Designing a nanobody against mRNA interferase

The target is mRNA interferase: MPEYKRGDVWLANLNPVTGSEQGRTRPVIIIQNEIANEYSPVVIIAAMTTTVGSQKYPTEVHVSAPEGGLRRDSVILLNQIRTIDKKRLIERWGRLSPKTMKKLDEALKISLGLVPL

The starting binder is this nanobody, numbered sequentially along its chain: DVQLVESGGGLVQPGGSLRLSCAASGRITSSNPMGWFRQAPGKEREFVVAIYGSGSTDDAVSLEGRFTISRDNAKNTVYLQINSLRPEDTAVYYCASSRDPDDDYALFEIDYDYWGQGTLVTVSS

The predicted pose of the binder on its target:
């Protein structure tokens, strides 16, 4: 049985999508708590992209290859959070470092309005 | 009116090499991801290689680096170089392209919008 852990990088099928949602097949980061990771049929994830915009946002976290099993430098988009069925997860690529997860946690709090900008 | 036309398939001996070509027309440019897939008899179509607008590439790990993609922007053509051919490489090889001009991963059929008709590669056993 696959083991799902917070901070794991998985290739996932995010189709179909609507509007400005991140779609296609892409790496995602599991951000769900470990109890839900074990027992729930779903997982909460944040999408990643290799398309780097010209502006930096406090809800973005940069990750350099080869961290997390990434082949290319990527950006985690904490404004692209979804709950998806675990069946959408295709292949585990790796896991983010504790340092990167600390940055991710801060970006997530900002994205969800849990701390002031 | 996007067309992708593969060529270069044929019969080859094990251990040999072959170069396939895919000429693109219509709105597809060097900024669009392009890739190669293959379908062996009785099997599902599988990802082989991709090239992106930046020139970055991906290849299927199971193919052990024997498959290389390149692009000639002047001819709007991508190439698949296949080395150290094995009988299990016998398949119809398809060229594909995404309508989205980006560098994001395109590793599965669902990531591609336009497809060629395919070219047959037969590796004698």

Every structure and every change in binding described here is a computed prediction, not a measurement.

In the starting binder, Asp59 grazes the target's Arg71, while Tyr105 lies against target Pro27, Arg71, Arg72 and Trp93 and hydrogen-bonds with Arg24 and Arg71. What do Asp59Glu and Tyr105Glu do together? The mutant is predicted to bind far more weakly and cannot be placed reliably on the target. A likely reason is that glutamate cannot fill the space of an aromatic ring, though the substitutions are not tested separately.

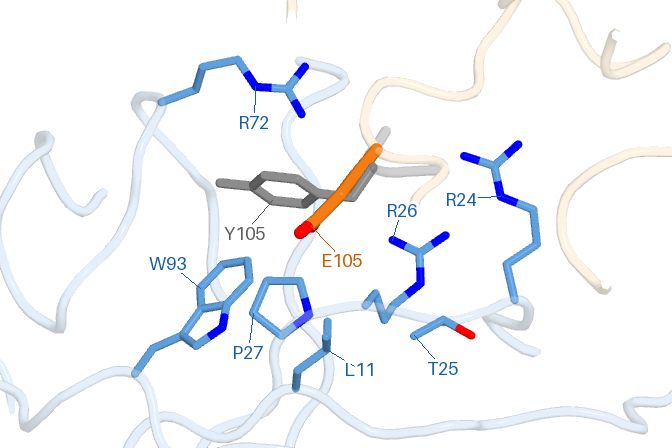
Tyr105Glu overlaid on the earlier pose, with the old side chain gray, the new one orange and target residues, including Pro27, Arg72 and Trp93, blue. These views use one predicted model apiece and draw its polar contacts as dashes; the text goes by what most predictions agree on, which may be fewer bonds.

The binder's Asp102 forms a salt bridge with target Arg24, and its Ile110 rests against target Asn15. How does a mutant with Asp102Val and Ile110Thr fare? Predicted affinity falls, and its position on the target becomes uncertain. Valine cannot pair with arginine, and threonine offers less nonpolar surface than isoleucine, so either could be responsible.

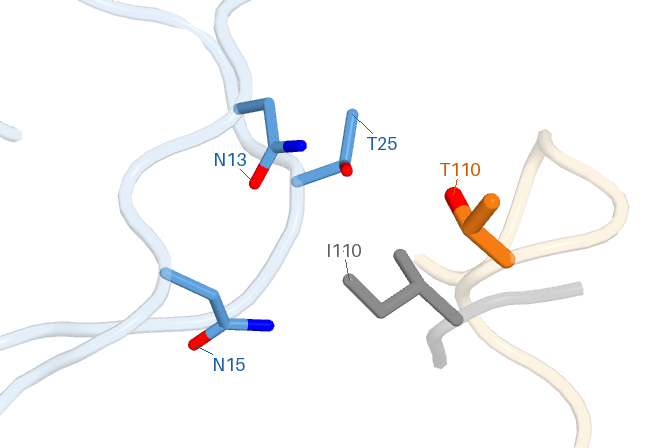
Ile110Thr beside target Asn13, Asn15 and Thr25.

What follows from Asp58Gln and Asp59Gly, given that binder Asp58 makes salt bridges to the target's Arg71 and Arg72, and Asp59 brushes the first of these? Predicted binding is much weaker, with no dependable model of the complex. Removing both acids may leave the arginines without a charged partner, and glycine may also loosen the binder's CDR2 loop.

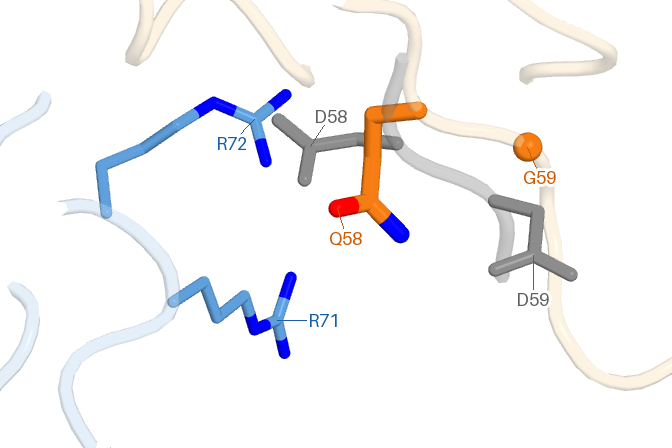
Asp58Gln and Asp59Gly with target Arg71 and Arg72.

Binder Ser98 only skims target Arg24, while binder Ile110 contacts target Asn15. What is the effect of Ser98Pro with Ile110Thr? Predicted affinity is essentially unchanged, so the starting design stays. The proline makes no lasting contact, and the threonine just reaches Asn15. Since Ile110Thr is tolerated here, Asp102Val is the likelier cause of the earlier loss when those two were paired.

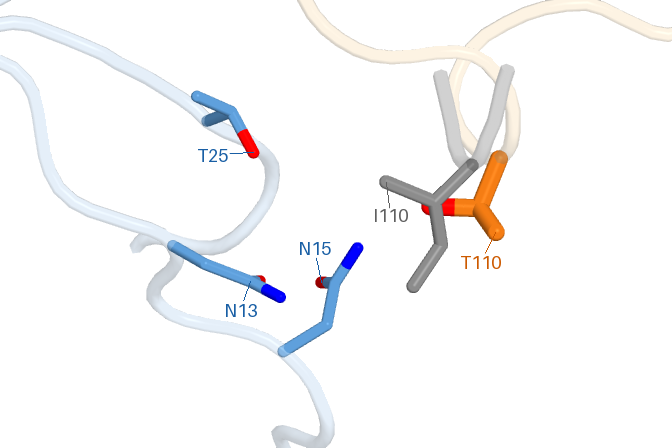
Ile110Thr and the target's Asn13, Asn15 and Thr25.

Binder Asp104 forms a salt bridge with target Arg26 and hydrogen bonds with Arg24, Thr49, Thr50 and Thr51. Its neighbour Tyr105 lies among target Pro27, Arg71, Arg72 and Trp93. What happens with Asp104Tyr and Tyr105Phe? The mutant is predicted to bind more weakly, and its contacts cannot be assigned. Losing a small acid suited to arginine and threonines plausibly matters, as may losing the hydroxyl at 105.

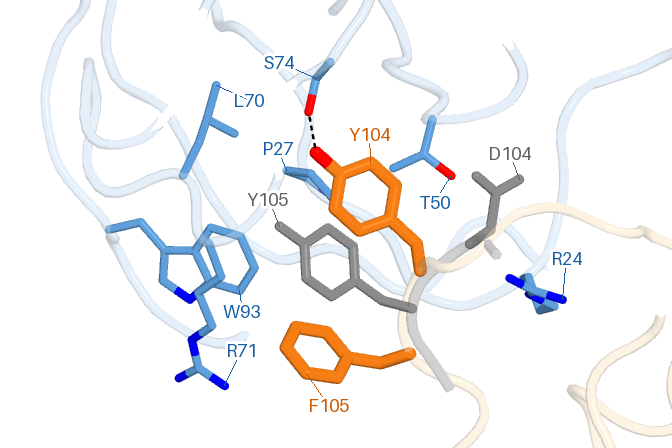
Asp104Tyr and Tyr105Phe among target residues including Arg24, Thr50, Ser74 and Trp93.

The next mutant combines Thr29Ser, Asp104Val and Leu107Phe. Thr29, in CDR1, has no regular partner, Asp104 bonds to target Arg26 and the nearby threonines, and Leu107 leans on target Leu11 and Trp93. How does binding respond? Predicted affinity drops, and no trustworthy arrangement emerges. Valine's side chain can make none of aspartate's polar bonds, which makes it the main suspect, although the other substitutions may contribute.

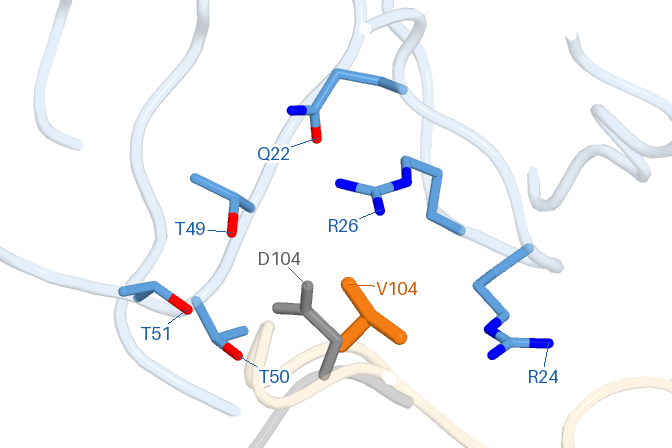
Asp104Val with target Arg24, Arg26 and Thr49 to Thr51.

Binder Asp59 lightly touches target Arg71, Asp102 pairs with target Arg24, and Phe108 sits against target Leu11, Thr25 and Ile90. What do Asp59Asn, Asp102Lys and Phe108Trp bring? They bring a large fall in predicted affinity and an unresolved binding position. Lysine may be repelled by Arg24, while the lost charge at 59 and the larger ring at 108 could add to the cost.

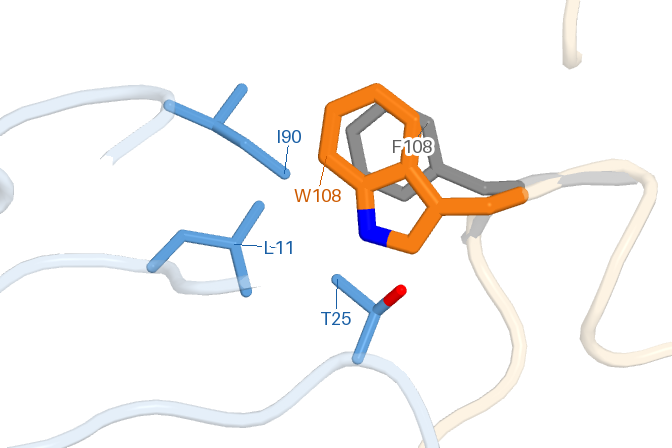
Phe108Trp overlaid on the earlier pose, near target Leu11, Thr25 and Ile90.

What does Phe108Ser do alone, replacing the ring that meets target Leu11, Thr25 and Ile90? This mutant is predicted to bind more tightly and becomes the best design so far. Serine keeps only the contact with Thr25. Binder Tyr105 exchanges packing against target Arg72 and Trp93 for Arg26 and Thr49, and the salt bridge to target Arg71 passes from binder Asp58 to Asp59. The smaller residue may let the CDR3 loop settle more favorably, so a hydrophobic contact is not always worth keeping.

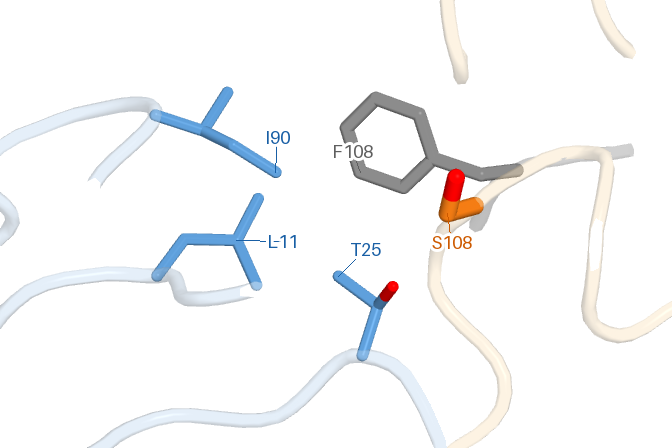
Phe108Ser facing target Leu11, Thr25 and Ile90.

In this new design, binder Tyr52 rests on target Arg72. Binder Asp103 forms a salt bridge with that arginine and backbone hydrogen bonds to it and to target Thr50. What comes of Tyr52Trp with Asp103Glu? Predicted affinity rises sharply, and both substitutions are carried forward. Trp52 still meets Arg72, and Glu103 keeps the backbone bonds without the salt bridge. Binder Asp100 now pairs with target Arg24, and Tyr105 regains target Arg72. The loop may sit better, but the contacts do not explain so large a gain.

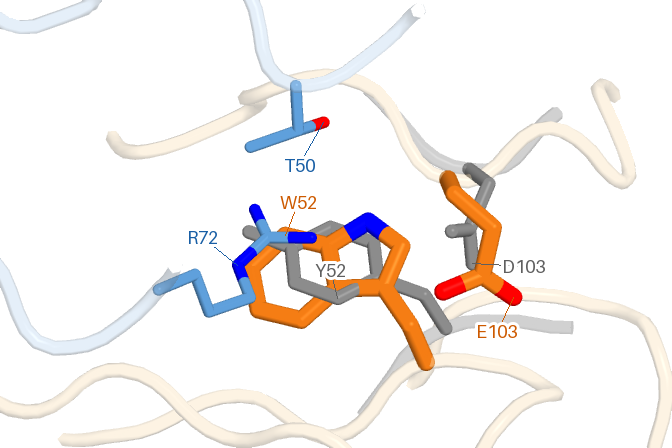
Asp103Glu and Tyr52Trp beside target Thr50 and Arg72.

Binder Tyr105 is now surrounded by target Arg26, Pro27, Met48, Thr49, Thr50 and Arg72, and hydrogen-bonds to Ser74 and, through the backbone, Arg24. How does Tyr105Glu fare by itself? Binding is predicted to be far weaker, with no settled placement. The loss belongs to this substitution alone, probably because a flexible, charged side chain cannot reproduce the ring's broad packing.

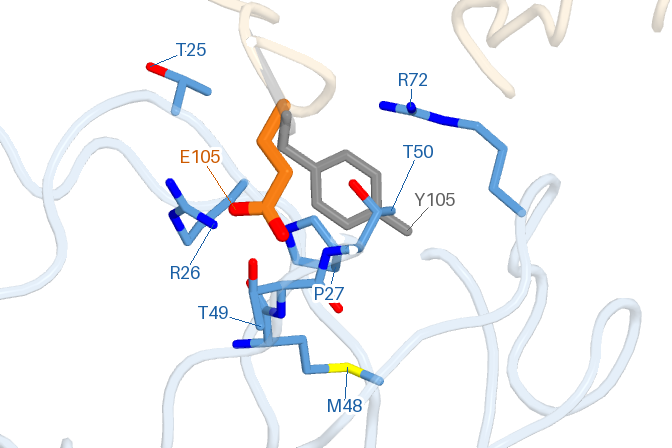
Tyr105Glu overlaid on the earlier pose, among target residues including Arg26, Pro27, Met48 and Arg72.

Consider Tyr105Phe with Ser108Asn. The tyrosine occupies that same pocket and bonds to target Ser74, while the serine touches and hydrogen-bonds to target Thr25. What is the result? Predicted affinity falls steeply, and the modelled complex is unreliable. Phenylalanine lacks the hydroxyl that could bond to Ser74, and asparagine may fit less well than serine beside Thr25. Either could account for the loss.

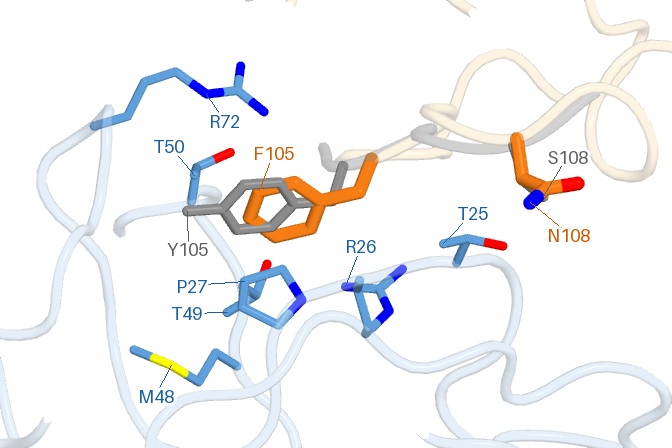
Tyr105Phe and Ser108Asn near target Thr25, Arg26, Pro27 and Thr49.

Binder Asp58 now has a salt bridge to target Arg72, and Ile110 still contacts target Asn15. What do Asp58Gln and Ile110Asn do? The mutant is predicted to bind more tightly and takes over as the best design so far. Gln58 lies against target Arg71 and Trp93, while Asn110 has no persistent partner. Target Arg72 gains a hydrogen bond from binder Ser56 and a salt bridge from Glu103, which may make Asp58 dispensable. The earlier loss with Asp58Gln may therefore reflect the accompanying Asp59Gly or the different surrounding sequence.

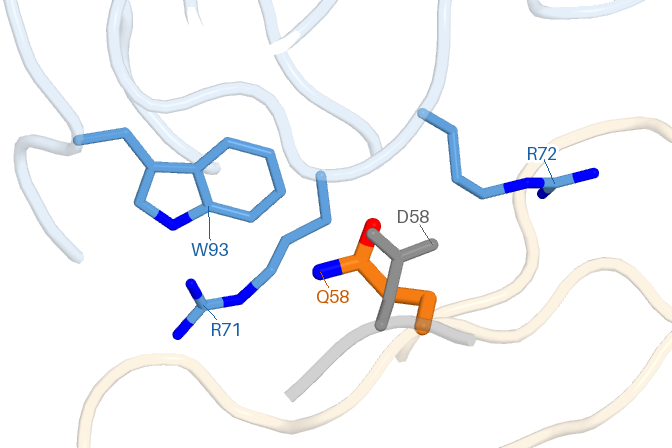
Asp58Gln with target Arg71, Arg72 and Trp93.

Binder Ser56 hydrogen-bonds to target Arg72, Asn110 makes no stable contact, and Asp111 lies along target Arg24 while bonding to Asn15 and the backbone of Thr25. How do Ser56Gly, Asn110Lys and Asp111Lys affect binding? It is predicted to weaken greatly, leaving the binder's position in doubt. The lysines bring positive charge toward an arginine-rich surface, and glycine removes a bonding hydroxyl, both plausible costs.

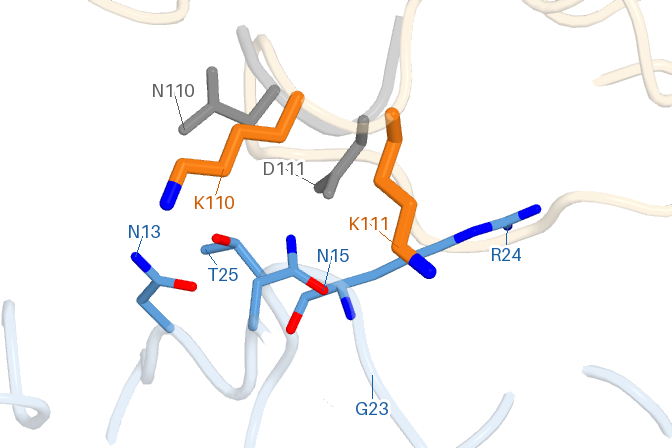
Asp111Lys and Asn110Lys overlaid on the earlier pose, near target Asn15, Arg24 and Thr25.

Trp52Tyr and Gln58Asp restore starting residues, and Asp104Phe accompanies them. Beforehand, Trp52 touches target Arg72, Gln58 touches target Arg71 and Trp93, and Asp104 bonds with target Gln22, Arg24, Arg26, Thr49 and Thr50. Where does this lead? The mutant is predicted to bind far more weakly and yields no credible complex. Since the restored residues served in earlier designs, the bulky, nonpolar ring at 104 is the likeliest cause.

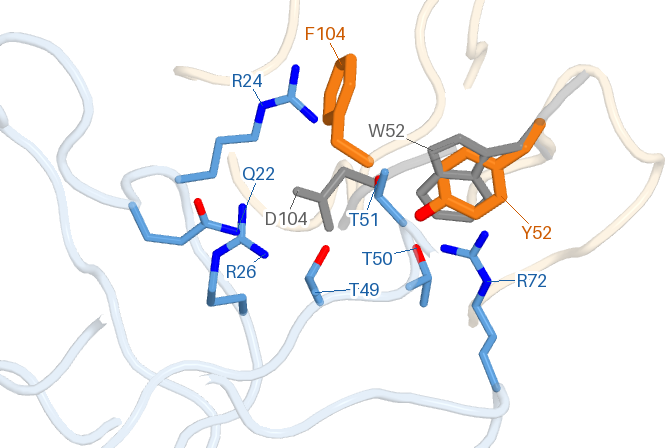
Asp104Phe and Trp52Tyr overlaid on the earlier pose, with target Arg26, Thr49, Thr50 and Arg72.

What does Tyr105Trp do where tyrosine fits among target Arg26, Pro27, Thr49, Thr50 and Arg72 and bonds to Ser74? Predicted affinity falls a long way. Tryptophan keeps those packing partners and adds target Trp93, but loses the Ser74 bond. Next door, binder Asp104 loses hydrogen bonds to target Gln22, Arg24 and Thr50. The larger ring seems to gain contact at the price of disturbing its neighbour.

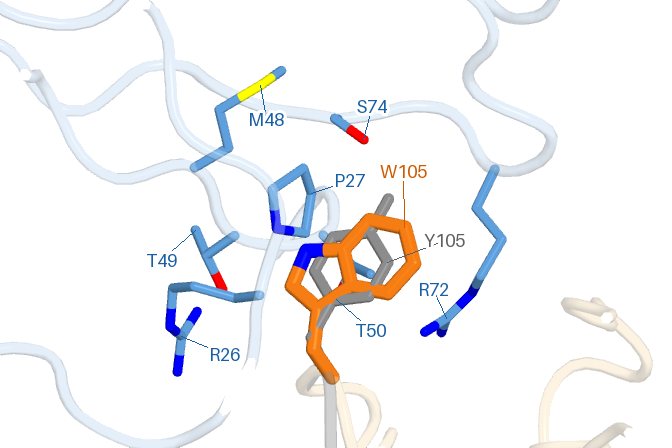
Tyr105Trp among target residues including Arg26, Pro27, Thr50 and Ser74.

Binder Asp102 pairs with target Arg24, and Asp104 pairs with target Arg26 amid its hydrogen bonds. What about Asp102Arg together with Asp104Glu? Much weaker binding is predicted, and the new contacts are uncertain. Arginine would face a like charge, while glutamate keeps its charge but may be too long for the site. Their shares of the loss cannot be separated.

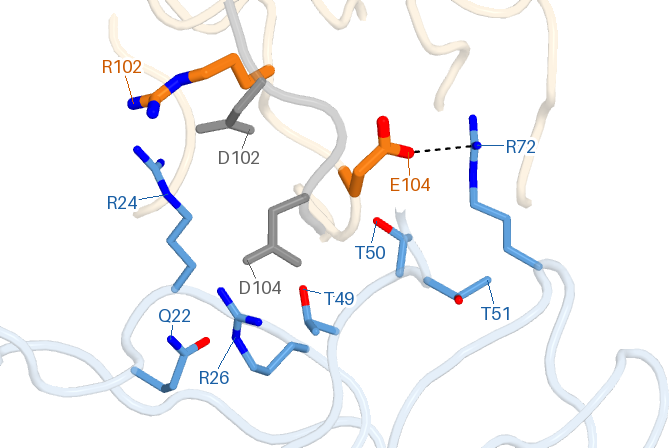
Asp104Glu and Asp102Arg near target Arg24, Arg26, Thr49 and Thr50.

Binder Trp52 rests against target Arg72, Pro101 has no consistent contact, and Ala106 grazes target Arg24 and Thr25. How does a mutant with Trp52Tyr, Pro101Asp and Ala106Leu compare? Predicted affinity rises, making it the best design so far. Tyr52 keeps the Arg72 contact, Asp101 finds no steady partner, and Leu106 only brushes Arg24. Binder Gln58 and Val61 gain packing against target Arg72 and Arg71 respectively, while some bonds to target Gln22 and Arg24 disappear. These contacts do not clearly explain the gain, though extra negative charge may suit this positive surface.

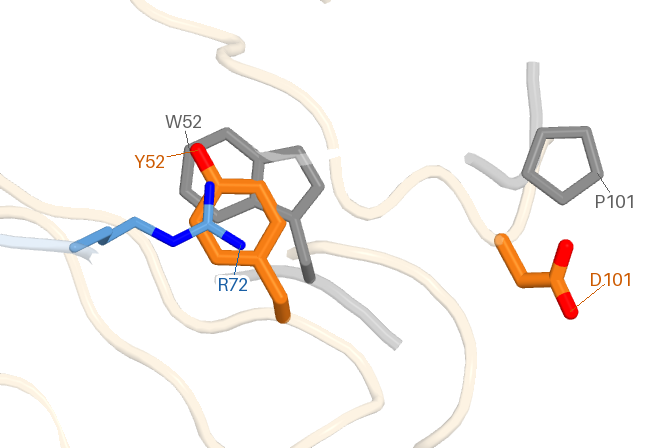
Trp52Tyr and Pro101Asp with target Arg72.

Binder Asp104 retains its salt bridge to target Arg26 and hydrogen bonds to Thr49 and the backbone of Thr50. What does Asp104Gly do alone? The mutant is predicted to bind far more weakly and has no well-defined position on the target. This isolates the aspartate's importance, which probably comes from its polar bonds, although glycine may also make the loop too flexible.

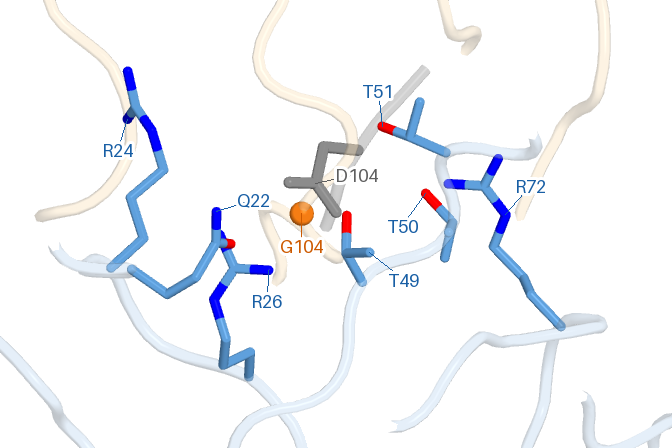
Asp104Gly beside target Arg24, Arg26, Thr49 and Thr50.

The best design overall carries Asp58Gln, Pro101Asp, Asp103Glu, Ala106Leu, Phe108Ser and Ile110Asn. It is predicted to bind far more tightly than the starting nanobody, and its interface is modelled with confidence.

Its sequence is: DVQLVESGGGLVQPGGSLRLSCAASGRITSSNPMGWFRQAPGKEREFVVAIYGSGSTQDAVSLEGRFTISRDNAKNTVYLQINSLRPEDTAVYYCASSRDDDEDYLLSENDYDYWGQGTLVTVSS

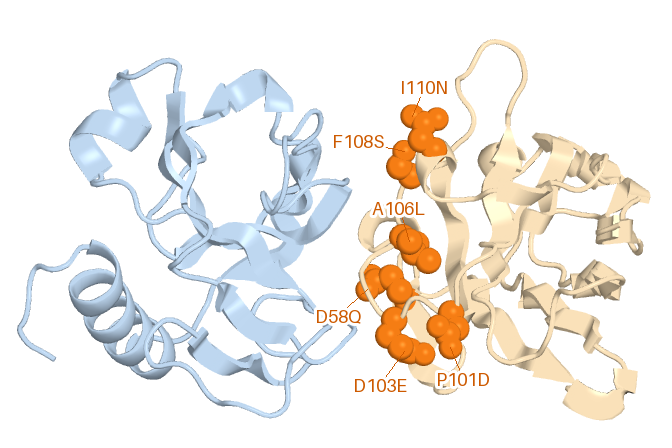
The whole final complex, with the target pale blue, the binder pale orange and side chains that differ from the start as orange spheres.

Against this target, the predictions favor a binder anchored by Asp104 and Tyr105 in CDR3. Position 104 appears to need a short acid that reaches target Arg26, Thr49 and Thr50. Position 105 appears to need a ring of tyrosine's size against target Arg26 and Pro27, probably helped by its hydroxyl bond to Ser74. Every mutant that alters either position is predicted to bind more weakly.

Around this pair, the favored design meets the target's arginines with acids: binder Asp102 and Asp111 by Arg24, Glu103 by Arg72, and Asp59 by Arg71. Support for these comes from modelled contacts and combined substitutions, so it is less direct. Binder position 52 accepts tyrosine or tryptophan against target Arg72, position 58 can be a neutral glutamine, and Leu107 supplies packing against target Thr25 and Trp93. A small serine is preferred to phenylalanine at 108. The predictions argue against placing positive charge near target Arg24, removing the acids at 58 and 59 together, and enlarging the ring at 105 simply to add contact.